The target was the bacterial glycine cleavage system H protein.

Target sequence: MGEQWLVPEDLLYDKNNYWVKVNGNEAVIGLTHYGQSTTGDVIYLELPPVGTIVRRGESFGSIESGKWVGKLILPVTGEITETNSKATTSPGEVNRAPYTTGWLMKVRLQDPSELESLMTPEAYREWIRQQERLEVEEGVTP

Starting binder: SEEEQRRAVAAMEQLVEMSEESDRTGEAIRVEDVEFLPPKLQDMLQRLGPDQLVEKYLAWRARQ

Every structure and binding effect described here was computed, and none was measured.

The first trial mutated the binder's aspartate 23 to glutamine, leucine 48 to tyrosine and tryptophan 60 to glutamate. On the target, Asp23 had formed a salt bridge with Lys67, Leu48 had grazed Thr38, and Trp60 had covered Val136, Glu137 and Val140. The variant was predicted to bind worse and could not be placed reliably. Losing a charge pair and a large nonpolar surface may have been too much. The starting design remained the template, the best so far.

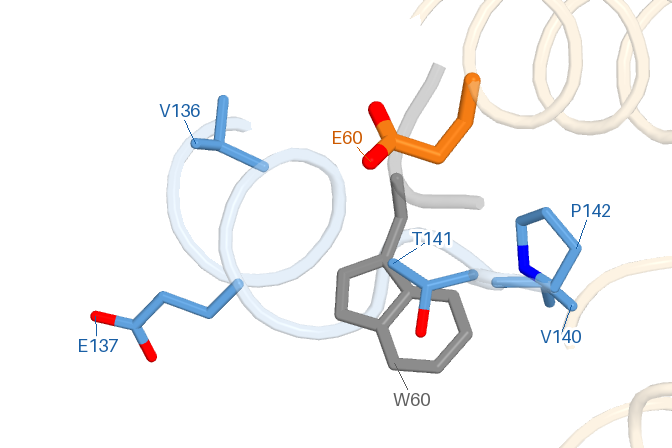
Tryptophan 60 to glutamate near target Val136, Glu137 and Val140, with the old side chain gray, the new one orange and target residues blue. Each close-up shows one of several predicted models, with close polar atoms joined by dashes; some don't hold up in repeat predictions, and the text doesn't count them.

Trial 2 changed arginine 30 to serine and methionine 44 to arginine, which had rested against target Val69 and target Leu134 and Val136, respectively. The variant scored level with the template. Ser30 only brushed the target and Arg44 met target Val140, so neither original side chain seemed essential.

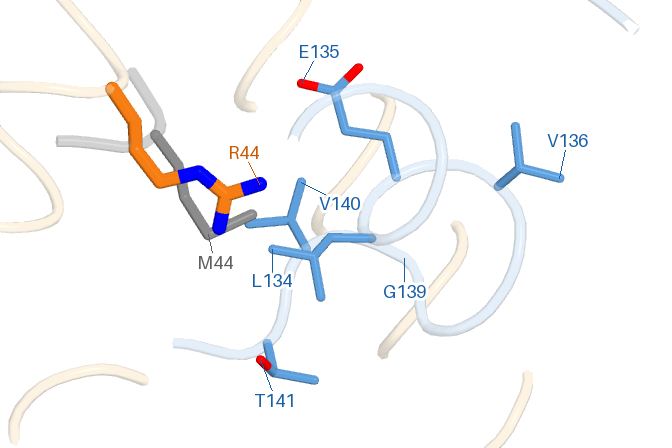
Methionine 44 to arginine near target Leu134, Val136 and Val140.

Trial 3 combined serine 19 to tyrosine, arginine 47 to glutamate and lysine 56 to tryptophan. Their target partners had been hydrogen-bonded Lys67 for Ser19, hydrogen-bonded Thr38 and Gln131 for Arg47, and Val136 for Lys56. The set was predicted to impair binding, and no dependable complex emerged. Added bulk or a charge reversal near the target's acidic tail could explain that.

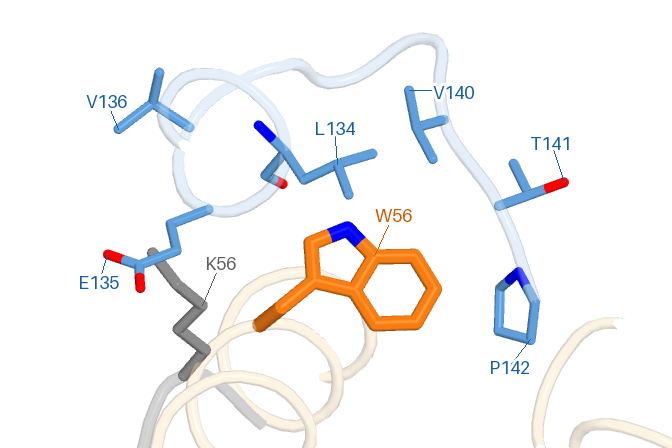
Lysine 56 to tryptophan near target Leu134, Val136 and Val140.

Trial 4 paired arginine 47 to glutamate with aspartate 23 to methionine, replacing the partners of target Thr38, Gln131 and Lys67. It underperformed in silico, with an uncertain placement. Neither replacement could reproduce the original polar interactions, though the blame could not be divided.

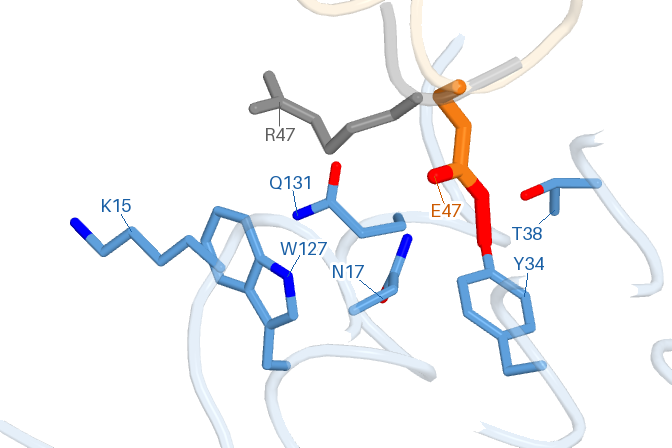
Arginine 47 to glutamate near target Thr38, Trp127 and Gln131.

In trial 5 came glutamate 32 to tyrosine and lysine 40 to proline. Glu32 had skimmed target Lys71, and Lys40 target Glu138 and Gly139. Predicted binding hardly moved. Tyr32 made no lasting contact and Pro40 grazed target Gly139, suggesting that both positions were peripheral in this pose.

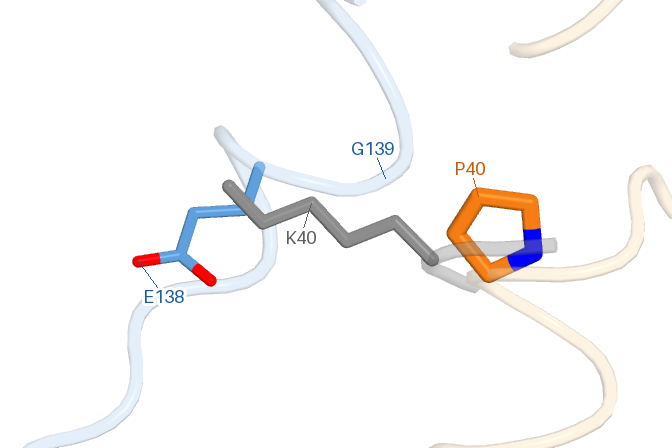
Lysine 40 to proline near target Glu138 and Gly139.

Trial 6 took leucine 45 to lysine and lysine 56 to leucine, which had leaned on target Trp68 and Val136, respectively. The pair was computed to be unfavorable and left the pose unresolved. A charge in place of the greasy leucine may have suited the target's indole ring, or the binder's own core, poorly.

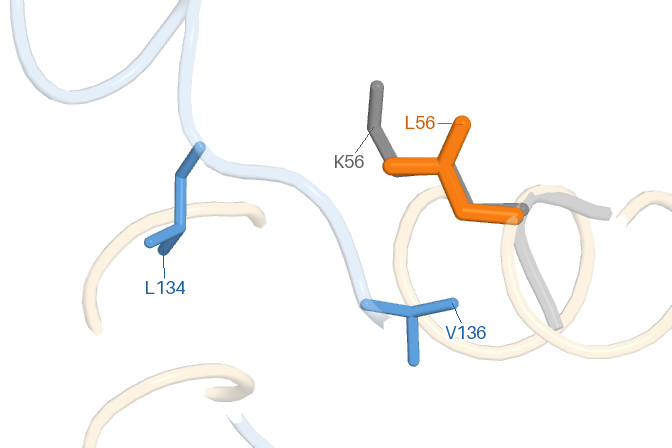
Lysine 56 to leucine near target Leu134 and Val136, with the variant laid onto the earlier pose.

Trial 7 made arginine 30 to alanine, beside target Val69, and leucine 48 to threonine, at the fringe of target Thr38. The result was a computed tie. Both new residues touched lightly, and binder Arg47 lost its hydrogen bond to target Gln131, which was apparently dispensable.

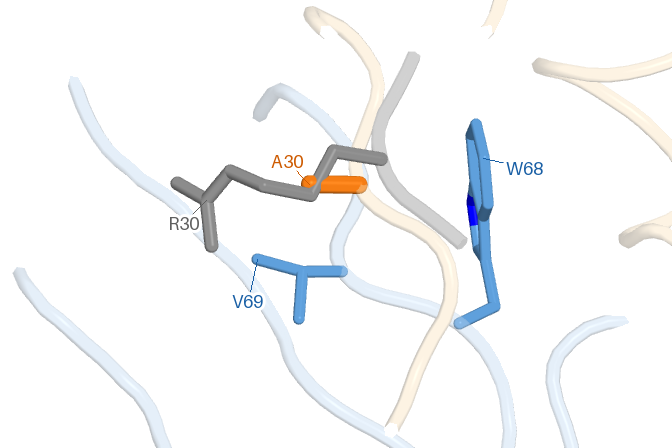
Arginine 30 to alanine near target Trp68 and Val69.

Trial 8 introduced valine 31 to methionine, lysine 40 to isoleucine and aspartate 51 to glutamate. On the target, Val31 had contacted Trp68 and Lys71 and bonded to the Val69 backbone, Lys40 had brushed Glu138 and Gly139, and Asp51 had paired with Lys67. Binding was predicted to stay similar. Met31 kept valine's interactions and Ile40 sat closer to its neighbors, perhaps offsetting the lost bonds from binder positions 19 and 51 to target Lys67.

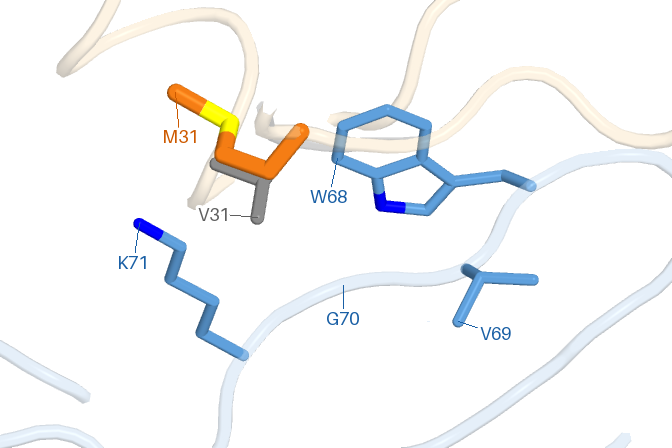
Valine 31 to methionine near target Trp68, Val69 and Lys71.

Trial 9 tested serine 1 to aspartate, arginine 47 to isoleucine and aspartate 51 to leucine. Ser1 had grazed target Pro142, Arg47 had bonded to target Thr38 and Gln131, and Asp51 to target Lys67. The variant scored about even with the template, but its pose was unreliable, so contacts could not explain the tie.

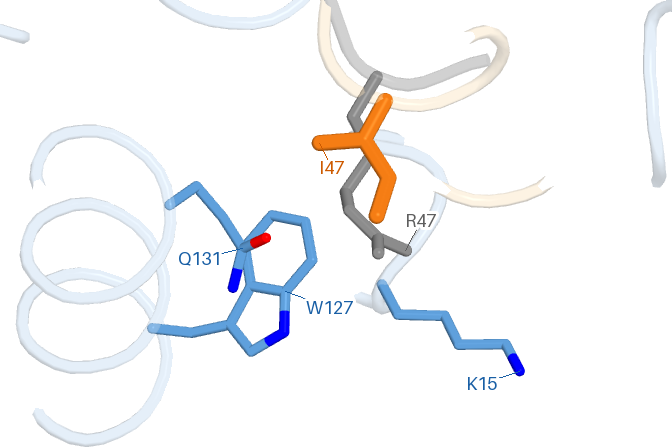
Arginine 47 to isoleucine near target Lys15, Trp127 and Gln131.

Trial 10 rewrote a binder loop with isoleucine 29 to proline, arginine 30 to aspartate and valine 31 to alanine. These residues had run alongside the target from Lys67 to Lys71, with backbone hydrogen bonds from positions 29 and 31. The change was computed to be neutral. Proline has no amide hydrogen to donate, and only its backbone bond to target Val69 survived. Asp30's salt bridge with target Lys71, and new contacts between the binder's first helix and target Trp68, may have compensated.

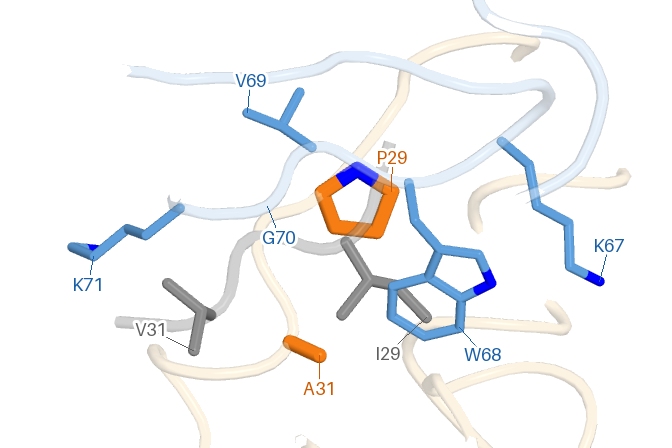
Isoleucine 29 to proline and valine 31 to alanine along target Lys67 to Lys71.

Trial 11 changed alanine 28 to leucine and arginine 30 to histidine. Ala28 had sat against target Lys67 and Trp68, and Arg30 against target Val69. The pair was predicted to improve binding and became the template. Leu28 reached target Glu64, Lys67 and Val69, while His30 kept the Val69 contact. Leucine plausibly covered more of this exposed strand surface, although the two mutations were never separated.

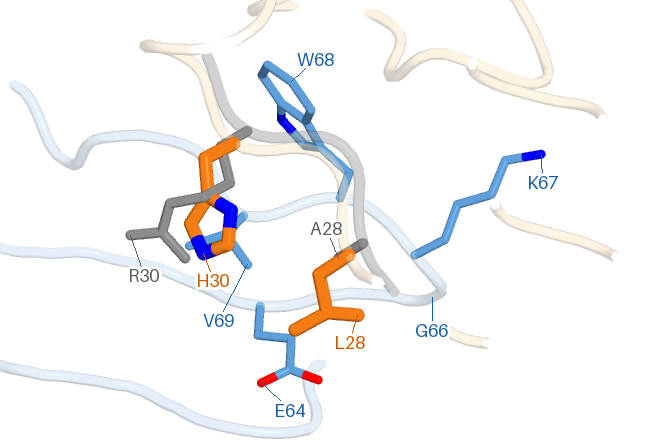
Alanine 28 to leucine and arginine 30 to histidine near target Glu64, Lys67 and Val69.

Trial 12 replaced those residues, with leucine 28 to proline and histidine 30 to aspartate, and added tryptophan 60 to arginine, where the ring had covered target Val136, Glu137 and Val140. It scored below the template. Arg60 gained a salt bridge with target Glu137 but left Val140, and Pro28 fell short of target Glu64. Asp30 still touched target Val69. Reduced nonpolar coverage may have outweighed the new charge pair.

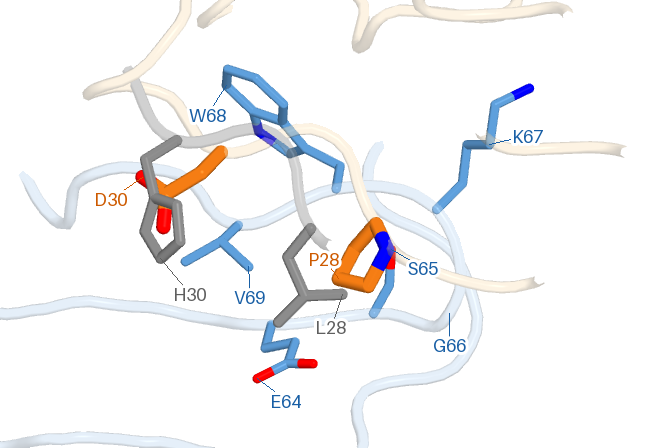
Leucine 28 to proline and histidine 30 to aspartate near target Glu64, Lys67 and Val69.

Trial 13 brought glutamine 5 to isoleucine, lysine 40 to arginine and methionine 44 to arginine. On the target, Gln5 had skimmed Val140 and Thr141, Lys40 had touched Gly139, and Met44 Leu134 and Val136. No real change in binding was predicted. Ile5 made no stable contact, and both arginines merely brushed the acidic tail, probably too loosely to help.

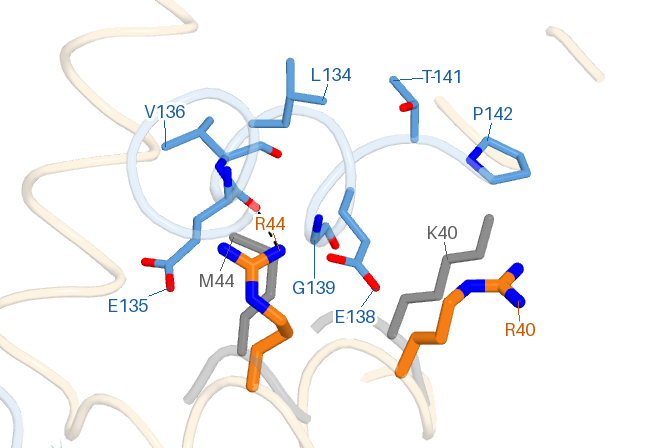
Methionine 44 to arginine and lysine 40 to arginine near target Glu135, Glu138 and Pro142.

Trial 14 tried arginine 6 to glutamate, glutamate 32 to aspartate and leucine 48 to histidine. Arg6 had no regular partner, while Glu32 and Leu48 had grazed target Lys71 and Thr38, respectively. The variant matched the template in silico. Only His48 reached the target, lightly, at Tyr34, Thr38 and Gln131, so these positions seemed marginal.

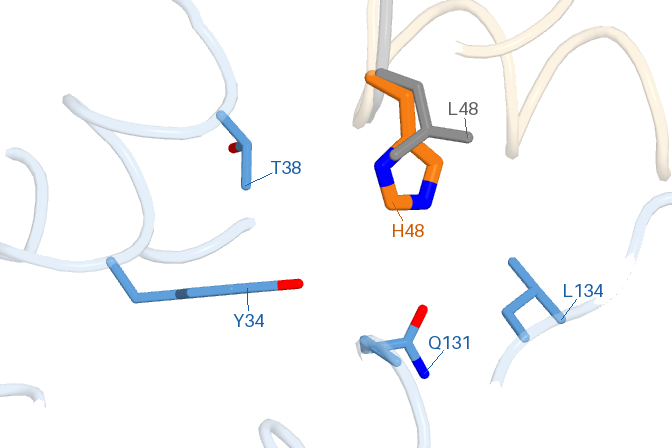
Leucine 48 to histidine near target Tyr34, Thr38 and Gln131.

Trial 15 joined lysine 40 to arginine, next to target Gly139, with aspartate 51 to tryptophan and arginine 63 to lysine. Asp51 and Arg63 had formed salt bridges with target Lys67 and Glu135, respectively. The combination was computed to be unfavorable. Arg40 bonded to the backbone of target Glu138 and Thr141, but Trp51 only leaned on target Lys67 and Lys63 disengaged. Losing both salt bridges together may have been the cost.

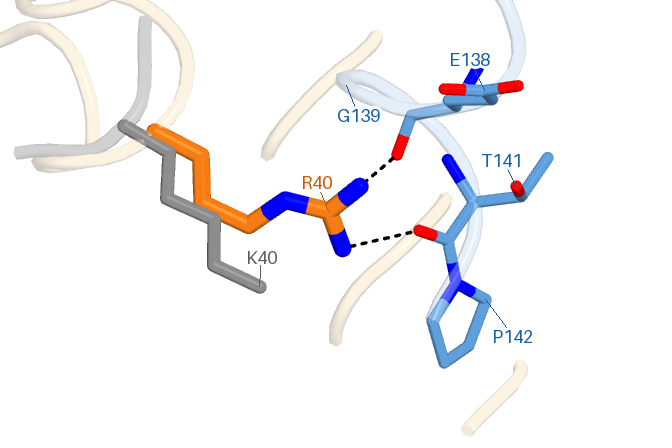
Lysine 40 to arginine near target Glu138, Thr141 and Pro142.

Trial 16 revisited lysine 40 to arginine and methionine 44 to arginine, adding valine 54 to isoleucine. Lys40 had touched target Gly139, Met44 target Leu134 and Val136, and Val54 nothing consistently. This variant outperformed the template in silico and replaced it. The pose shifted, and Ile54 and binder Leu15 met target Trp68. Arg40 and Arg44 formed salt bridges with target Glu138 and Glu135, respectively, and bonded to the tail's backbone. Since the same arginines had brought no gain in trial 13, they may have needed the shifted pose, possibly helped by the larger Ile54.

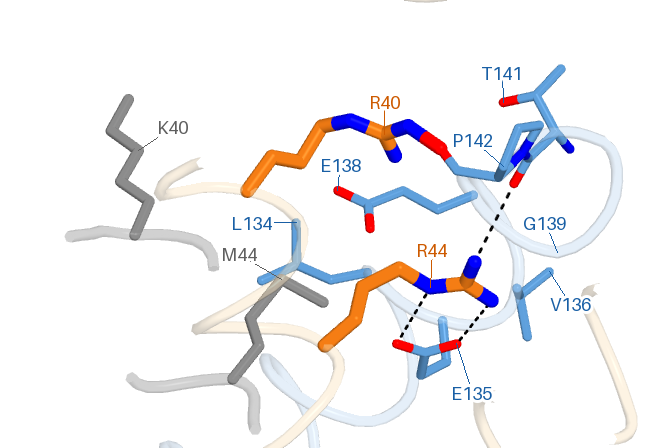
Methionine 44 to arginine and lysine 40 to arginine near target Glu135, Glu138, Thr141 and Pro142.

Trial 17 made alanine 8 to phenylalanine, histidine 30 to arginine and proline 50 to lysine, at residues touching target Pro142, Val69 and Trp68, respectively. It was predicted to bind far worse, and no trustworthy pose was found. Arginine had occupied position 30 originally, so crowding by Phe8 or the charge of Lys50 near target Lys67 and Trp68 seemed likelier causes.

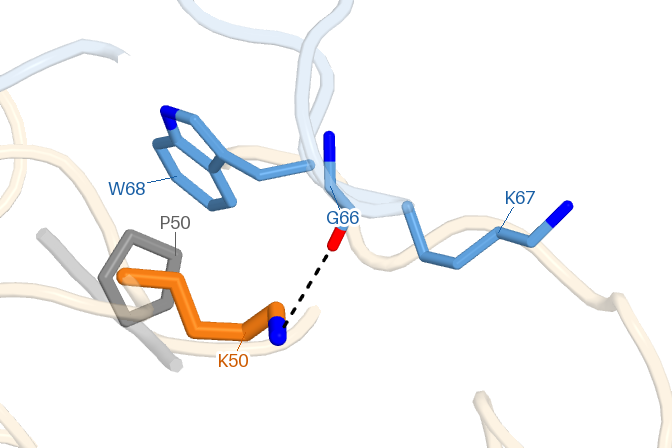
Proline 50 to lysine near target Gly66, Lys67 and Trp68.

Trial 18 combined isoleucine 29 to valine, arginine 40 to lysine and arginine 47 to tyrosine. On the target, Ile29 had bonded to the Lys67 and Val69 backbone and touched Trp68, Arg40 had paired with Glu138, and Arg47 with Glu135 while lying along Gln131 and Leu134. The variant scored below the template. Val29 kept the backbone bonds, but the pose moved, leaving Tyr47 against target Lys15 and Trp127 and Lys40 against target Pro142. Binder positions 40, 44 and 47 all lost their salt bridges, a likely reason for the decline.

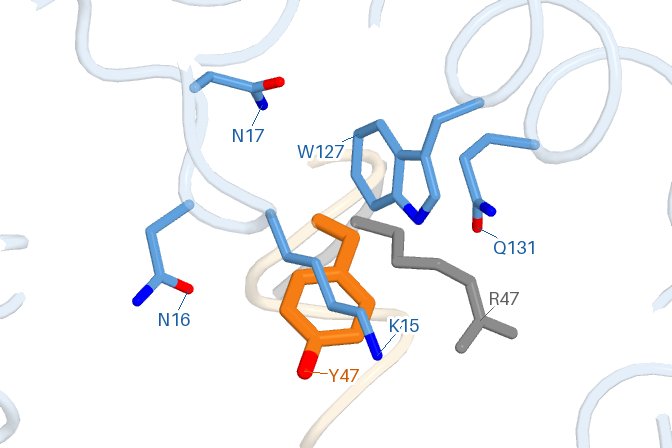
Arginine 47 to tyrosine near target Lys15, Trp127 and Gln131, with the old binder laid onto the new pose.

Trial 19 took arginine 40 to lysine, aspartate 43 to arginine and glutamine 52 to arginine. Arg40 had paired with target Glu138 and bonded to the target's Pro142 backbone, while the other two had no persistent partner. The set was predicted to improve binding and was kept. Arg43 took over the salt bridge to target Glu138, Lys40 bonded to the backbone of target Glu138 and Thr141, and Arg52 stayed unengaged. A more positive surface probably complemented the acidic tail, though no mutation was tested alone.

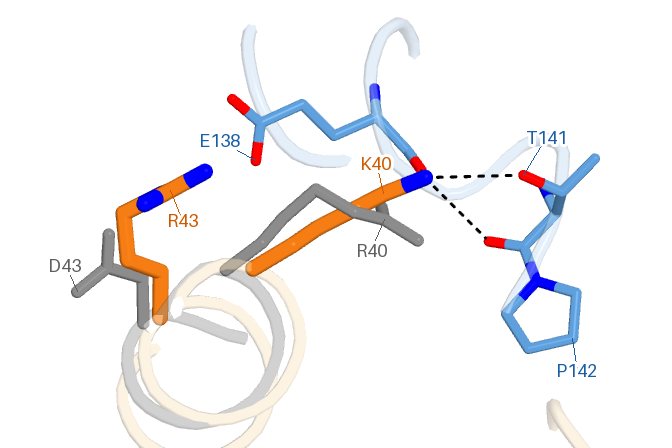
Arginine 40 to lysine and aspartate 43 to arginine near target Glu138, Thr141 and Pro142.

That variant was the best overall, with a confidently modelled interface and predicted binding far better than at the start. It carried the new Leu28, His30, Arg43, Arg44, Arg52 and Ile54, with Lys40 restored.

Final binder: SEEEQRRAVAAMEQLVEMSEESDRTGELIHVEDVEFLPPKLQRRLQRLGPDRLIEKYLAWRARQ

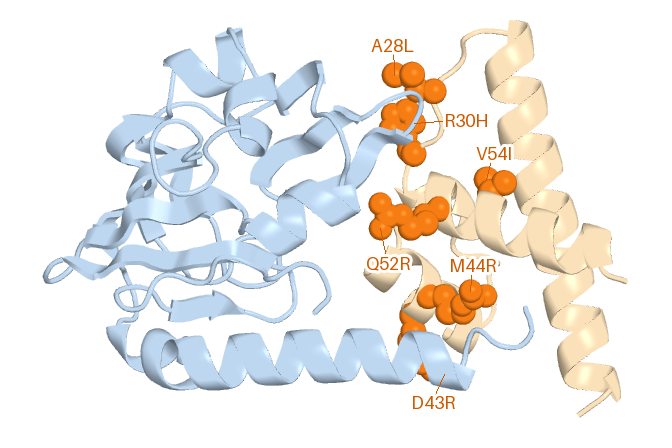
The final complex, with the target pale blue, the binder pale orange and side chains that differ from the start as orange spheres.

The predictions favored a binder that held two regions of this target. At the strand around target Trp68, they favored backbone pairing through binder Ile29 and Val31, leucine at 28 with histidine at 30, and nonpolar Leu15, Pro50 and Ile54 around the indole ring. Binder Ser19 and Asp23 supplied polar partners for target Lys67. At the acidic tail, they favored arginines at binder positions 43, 44 and 47 facing target Glu135 and Glu138, a backbone hydrogen-bond donor at 40, and Ala8, Tyr57 and Trp60 against target Pro142.

They disfavored variants with glutamate or tyrosine at binder position 47, lysine at 45 or 50, bulky aromatics at 8, 19 or 51, or the loss of Asp23 or Trp60. Each of those mutations came with others, so these warnings applied to combinations more firmly than to single residues.